Side-chain replacements in a nanobody designed against a DUF488 domain-containing protein

The target was a DUF488 domain-containing protein from Nitrospirota.

Target sequence: MRLITRSFDNIPPEDQGYTVYAISTTKPQRYRDVTILWLFVPTYDAQIEYNKTKDSNKLNERMITILKHRASAIEDWVKSNSNAKICLVCWENLASCHRKLVADAIREAGEKAGVSVIVDIG

Starting nanobody, numbered sequentially along the chain: QVQLVETGGGLVQPGGSLRLSCTASGFISSNAVITWYRQAPGKQRELVAVIIGSNAETNYTDSVRGRFTISRDNTKNMVYLQMNSLKPEDTAVYYCNVQVGDSWGQGTQVTVSS

Predicted complex (target, then binder):
């Protein structure tokens, strides 16, 4: 598996062969057709809390817990995508560490599943 | 990779209830991410509910929270959407989706009209 993470402004050109997924509930209008991968999106209550407080550190704490609860689902997803090239995208400022936490969870799931995961966080 | 069939749609009066079912052919992991989406005429497809894992985590869009319930029966390979207190604004085609392999059903029509 080859995984990259990017902002919406840095999506790789199509000829690089990445399948692109959004990991945010909102998308720029020009990318409205990008599929949302709900597996890596914050829960509704975490999103509501962040919108009220703008506390990125608290959102990141919530995301760590969320991703731990989803660990078995992430492992199954990694097995199903073991030969894929995947780009995960979100907003540059949306809890700016969120895509880093997701990449870490995928790498851990790959280790447990015996799947090689090559990661490039951007 | 798996085939999904939605059933249980129909015509119902405001305040009524419907139960939608999503039946899968083939294996779906108990850890799968399964969503219900809906699409009203002239609108984009919108999220309704999601269930992650063996009923471990559910989430809902604001407009249905407290009225709709997503659930799963792993022994029957089925996912349900119980819809209560239906409103005309809930009128749409309802789709289920499994994110592993990104499989979609053909949808079931729900019409809420007096």
């Amino acid at each position: 598996m080859r995984l990259i993470t990017r902002s919406f402004d840095n999506i790789p050109p199509e000829d690089q062969g990445y399948t692109v997924y959004a990991i945010s509930t909102t998308k720029p209008q020009r990318y409205r057709d990008v599929t949302i991968l709900w597996l890596f999106v914050p829960t509704y209550d975490a999103q509501i809390e962040y919108n009220k407080t703008k506390d990125s550190n608290k959102l990141n704490e919530r995301m760590i817990t969320i991703l731990k609860h989803r660990a078995s689902a992430i492992e199954d997803w990694v097995k199903s995508n073991s030969n894929a090239k995947i780009c995960l995208v979100c907003w540059e400022n949306l809890a700016s560490c969120h895509r880093k936490l997701v990449a870490d969870a995928i790498r851990e799931a790959g280790e447990k599943a015996g799947v090689s995961v090559i990661v490039d966080i951007g | 990779q798996v085939q999904l069939v939605e059933t249980g749609g129909g015509l119902v009066q405001p305040g009524g209830s419907l139960r939608l079912s999503c039946t899968a052919s083939g294996f779906i992991s108990s850890n799968a991410v399964i969503t219900w989406y809906r699409q009203a005429p002239g609108k984009q497809r919108e999220l309704v509910a999601v269930i992650i894992g063996s009923n471990a985590e559910t989430n809902y869009t604001d407009s249905v929270r407290g009225r709709f319930t997503i659930s799963r029966d792993n022994t029957k390979n089925m996912v349900y959407l119980q819809m209560n207190s239906l409103k005309p604004e809930d009128t749409a085609v309802y789709y289920c989706n499994v994110q592993v392999g990104d499989s979609w059903g053909q949808g079931t029509q729900v019409t809420v009209s007096s």

All structures and outcomes came from computational modelling, and none was measured.

(1) The first mutant changed N to K at position 31 and E to V at position 57; the predicted verdict was strongly detrimental. In the template (the best design so far), N31 in CDR1 lay against target S72 and A73, and E57 in CDR2 formed a salt bridge with target R70. The mutant could not be placed reliably. Losing the charge pair may have contributed, but the replacements were not separated.

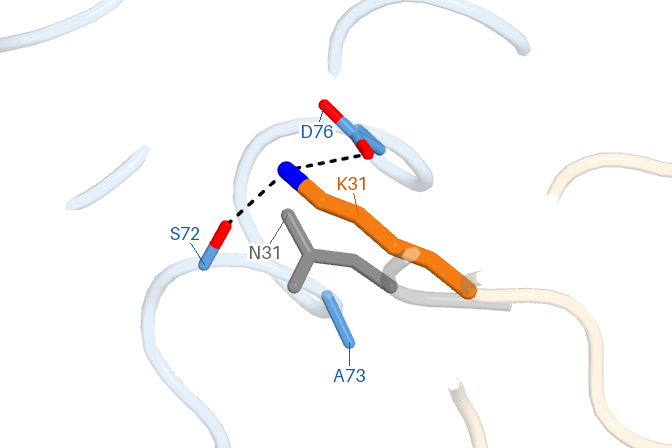
N to K at position 31 near target S72, A73 and D76, with the old side chain gray, the new one orange and target residues blue. Each close-up shows one of several predicted models, with close polar atoms joined by dashes; the text goes by what most predictions agree on, which may be fewer bonds.

(2) Replacing N with F at position 59 and G with S at position 101 probably tightened binding, according to the model. In CDR2, N59 had touched only target W38, whereas the larger ring also reached V41 and T43. Neither residue at CDR3 position 101 made a stable contact, and binder D62 lost its hydrogen bond to target Y44. The pair became the new template.

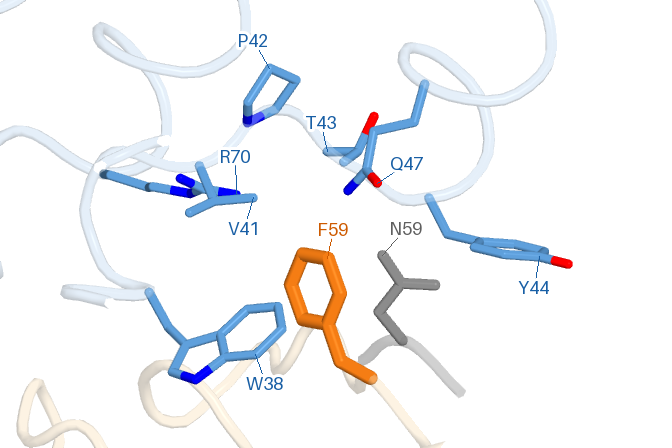
N to F at position 59, with target W38, V41, T43 and Y44.

(3) The modelled complex suggested that Q to N at position 99 loosened binding. This CDR3 glutamine had hydrogen-bonded to the backbone of target loop residues I36 and W38. In a shifted pose, asparagine bonded instead to the target helix at D76, W77, S80 and N81. The new bonds apparently did not repay the lost ones, and the template was kept.

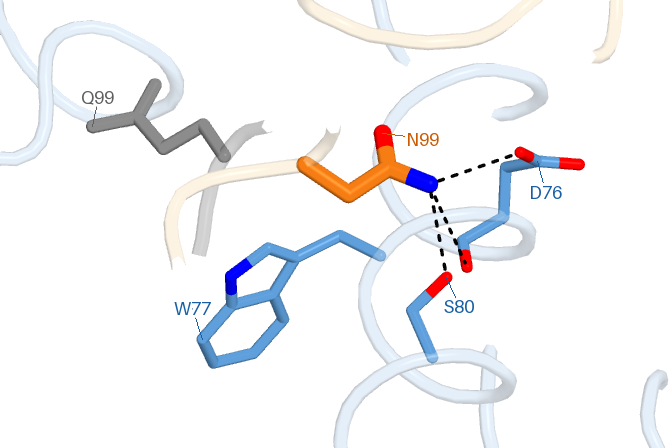
Q to N at position 99, with target D76, W77 and S80 and the old binder overlaid on the new pose.

(4) Changing S to E at position 29 and V to I at position 33, both in CDR1, was predicted to be highly detrimental. Serine had hydrogen-bonded to target D76, while glutamate put a like charge beside it. Position 33 touched target L39 either way. Repulsion was a plausible cause, although it was not tested alone.

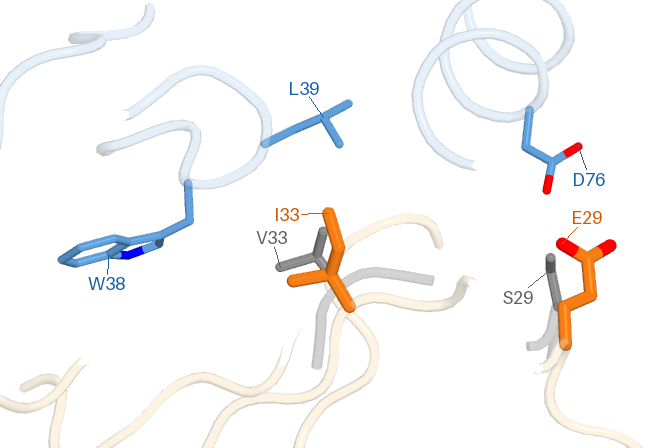
S to E at position 29 and V to I at position 33, with target W38, L39 and D76.

(5) V to Y at position 100 gave a probably looser complex than the template in the model. The CDR3 valine had rested on target Y21; tyrosine lay against target L37 and hydrogen-bonded to the backbone of W38 and L39. Binder Q99 lost its bonds to target I36 and W38, suggesting that the two side chains competed for one loop.

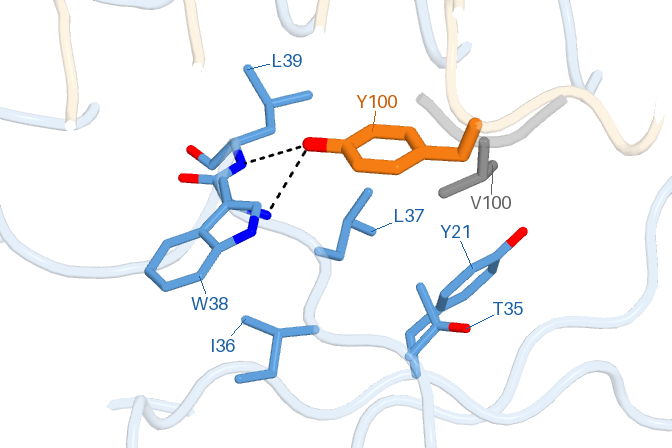
V to Y at position 100, with target Y21 and T35 through L39.

(6) Modelling indicated that S to R at position 30 left binding essentially unchanged. Neither side chain at this CDR1 site made lasting contact with the target, so the added charge presumably had no partner. The template was retained.

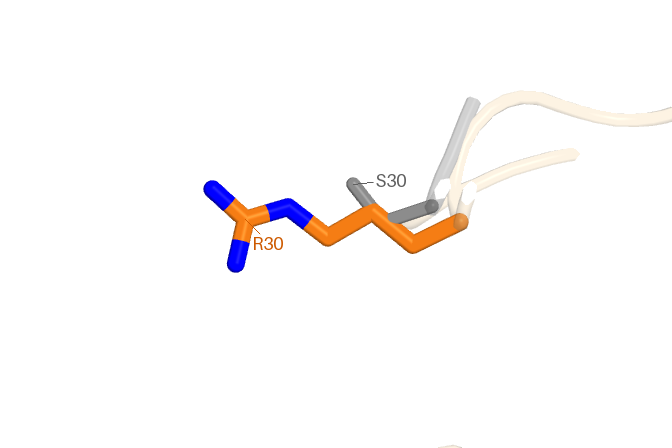
S to R at position 30, with no target residue near enough to draw.

(7) The mutant with Q to N at position 99 and S to T at position 101 was predicted to be beneficial. The pose shifted, and N99 left the target loop to hydrogen-bond with D76, W77, S80 and N81. Binder Y37, in the framework, now bonded to the backbone of target I36. Given mutant 3, threonine made the difference alongside N99, though its faint contacts with target Y21, S80 and N81 hardly explained why. Both replacements entered the template.

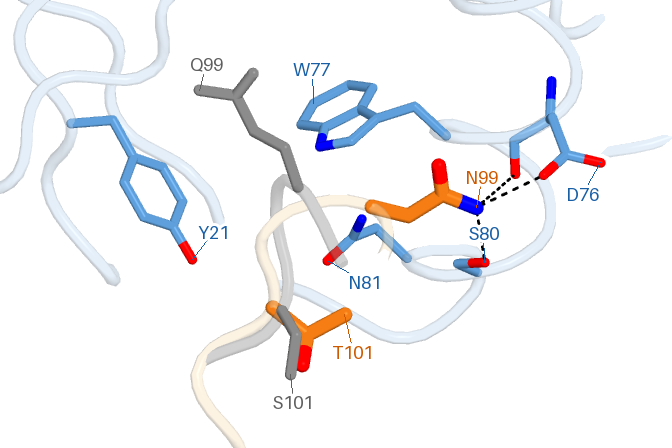
Q to N at position 99 and S to T at position 101, with target Y21, D76, W77, S80 and N81 and the old binder overlaid on the new pose.

(8) With V to I at position 100 and D to H at position 102, predicted binding was much looser. Isoleucine kept valine's contact with target L37 but lost its packing on Y21 and its backbone bond to W77. Position 102 traded a backbone bond to target Y21 for a hydrogen bond and packing with T19. Either replacement could have unsettled CDR3.

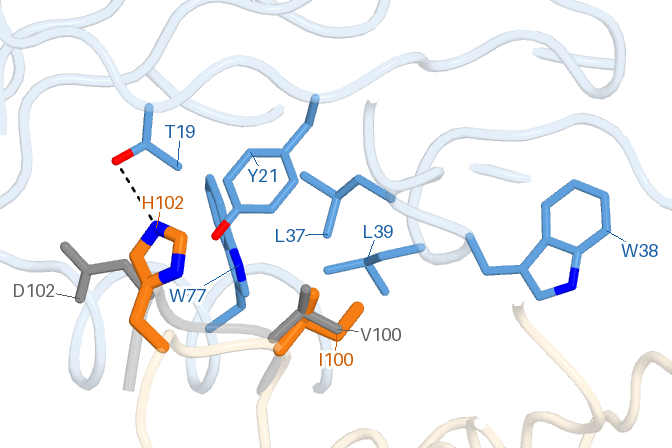
V to I at position 100 and D to H at position 102, with target T19, Y21, L37 and W77.

(9) The model suggested that I to A at position 52 greatly weakened binding. This CDR2 isoleucine had nestled against target L39 and R70, and the mutant had no dependable docking position. A methyl group was probably too small to fill that space.

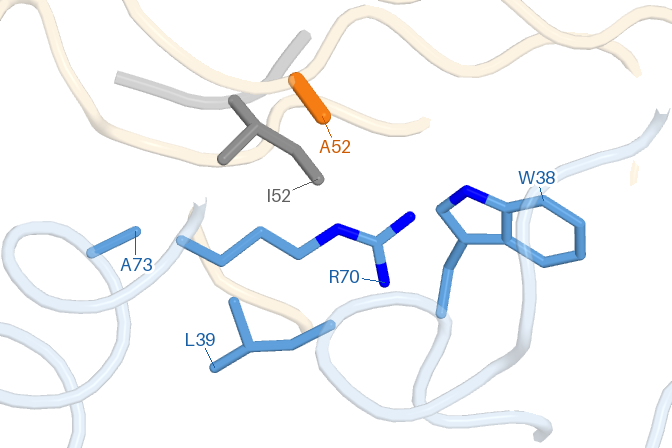
I to A at position 52, with target W38, L39, R70 and A73.

(10) For N to S at position 99, the predicted effect was strongly detrimental. Asparagine's hydrogen bonds to the target helix disappeared, and serine only grazed target L37. A short hydroxyl side chain apparently could not substitute for the amide, which both donates and accepts bonds at a longer reach.

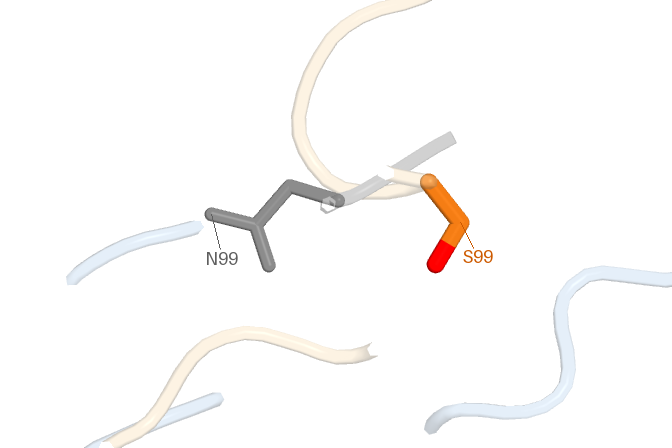
N to S at position 99, with the old binder overlaid on the new pose and no target residue near enough to draw.

(11) Replacing N with Q at position 55 and F with L at position 59 probably loosened modelled binding a great deal. In CDR2, N55 had hydrogen-bonded to target H69, which glutamine scarcely reached. Leucine kept phenylalanine's contacts with target W38 and Y44 and added T43, but lacked a ring to set against those aromatics. The loss could not be assigned to either replacement.

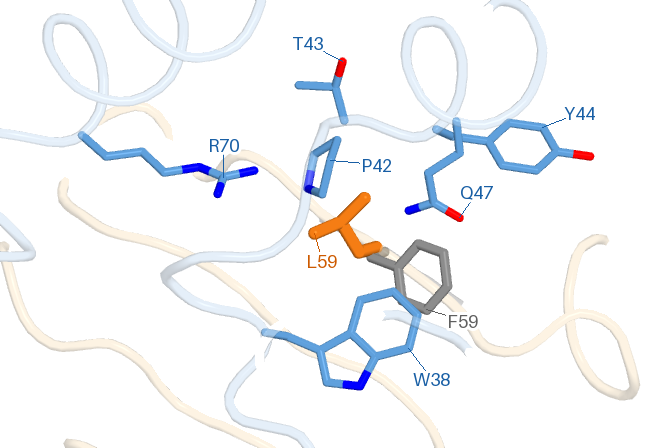
F to L at position 59, with target W38, T43 and Y44.

(12) The computed complex indicated that T to E at position 101 sharply weakened binding. Threonine had brushed target Y21, S80 and N81; glutamate brushed T19 and Y21. The pose moved, and binder Y37 lost its hold on target T35 and I36. Position 101 therefore seemed to influence how the nanobody sat, despite its light contacts.

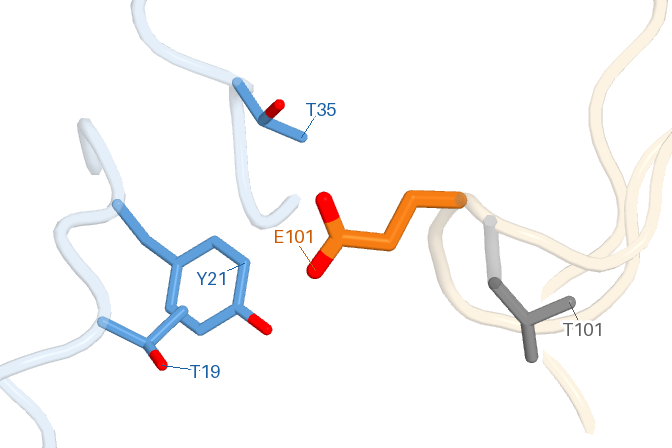
T to E at position 101, with target T19, Y21 and T35 and the old binder overlaid on the new pose.

(13) Changing F to N at position 59 and N to L at position 99 was highly detrimental in the prediction. Position 59 kept target W38 but lost Y44. Leucine lay against target L37, L39 and W77, without asparagine's hydrogen bonds to the helix. Binder S29 also lost its bond to target D76.

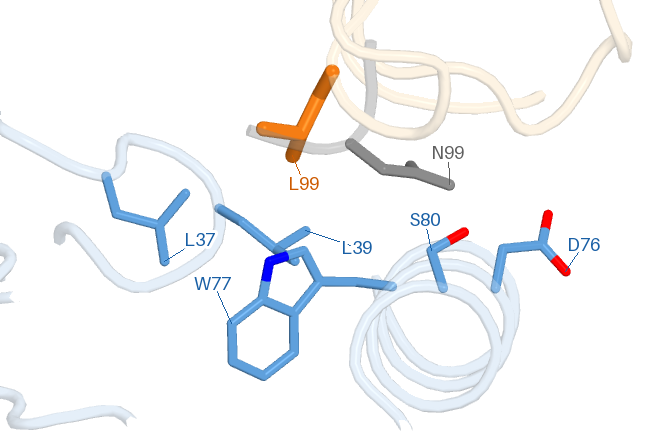
N to L at position 99, with target L37, L39, D76, W77 and S80.

(14) F to N at position 59, made alone, was predicted to bind more loosely than the template. Contact with target Y44 again disappeared while that with W38 remained, consistent with an aromatic ring suiting this patch. The loss was smaller than in mutant 13, implying that leucine at 99 had carried its own cost.

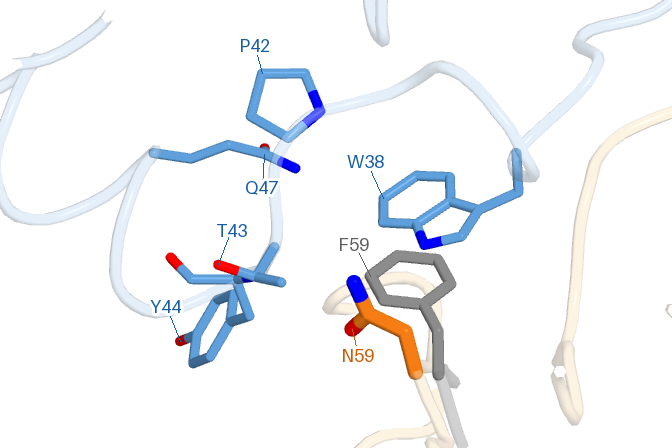
F to N at position 59, with target W38, T43 and Y44.

(15) Modelling suggested that A to N at position 32 with N to D at position 55 greatly loosened binding. CDR1 position 32 only skimmed target D76 with either side chain. Aspartate at 55 lost the contact with target H69, perhaps because it cannot donate a hydrogen bond as asparagine can, though its effect was not isolated.

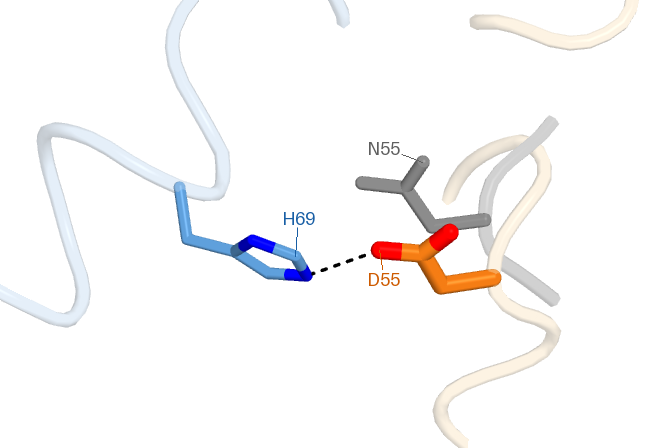
N to D at position 55, with target H69.

(16) The predicted verdict on N to S at position 55 with N to R at position 99 was strongly detrimental. The asparagines had hydrogen-bonded to target H69 and to the D76–N81 stretch, respectively. No reliable complex emerged, so the new side chains could not be judged individually.

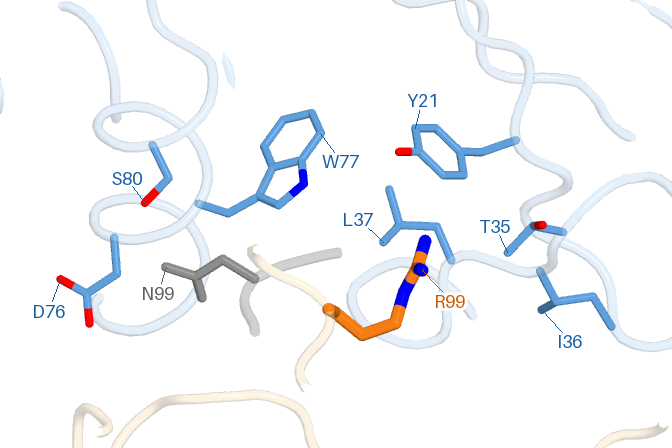
N to R at position 99, with target Y21, L37, D76, W77 and S80.

(17) V to Y at position 100 probably bound more tightly than the current template, by prediction. Tyrosine kept valine's packing on target Y21 and L37, added T35, and hydrogen-bonded to the backbone of I36 and W38. Backbone bonds to target W77 and binder Y37's bond to target I36 were lost. The contrast with mutant 5 suggested that N99, by facing the helix, had freed the loop for tyrosine. This replacement was kept.

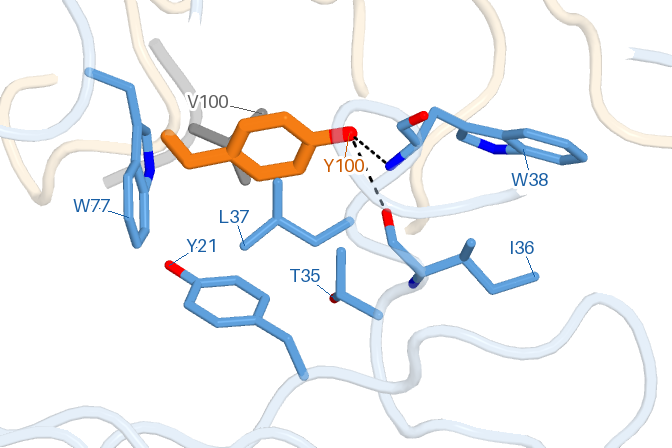
V to Y at position 100, with target Y21, T35 through W38, and W77.

Mutant 17 was the best design overall, with a confidently modelled interface and predicted binding far better than at the start. It differed from the starting nanobody by F59, N99, Y100 and T101.

Final sequence: QVQLVETGGGLVQPGGSLRLSCTASGFISSNAVITWYRQAPGKQRELVAVIIGSNAETFYTDSVRGRFTISRDNTKNMVYLQMNSLKPEDTAVYYCNVNYTDSWGQGTQVTVSS

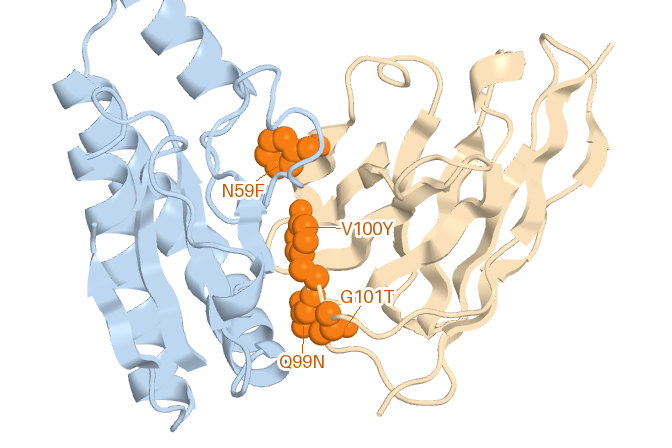
The final complex, with the target pale blue, the binder pale orange and the changed side chains as orange spheres.

The predictions favored a CDR3 that divided its work. Asparagine at 99 hydrogen-bonded to the target helix around D76 and S80, while tyrosine at 100 covered target Y21 and the T35–W38 loop. Context mattered: asparagine helped only alongside threonine at 101, and tyrosine only once both were present. In CDR2, the models preferred an aromatic ring at 59 against target W38 and Y44, and hydrophobic bulk at 52 against target L39 and R70. Binder S29, bonded to target D76, and binder E57, paired with target R70, appeared worth keeping, as did N55, although all three were replaced only in double mutants. Position 30 tolerated arginine. The predictions argued against shrinking position 52, serine or leucine at 99, glutamate at 101 and, less certainly, a negative charge beside target D76.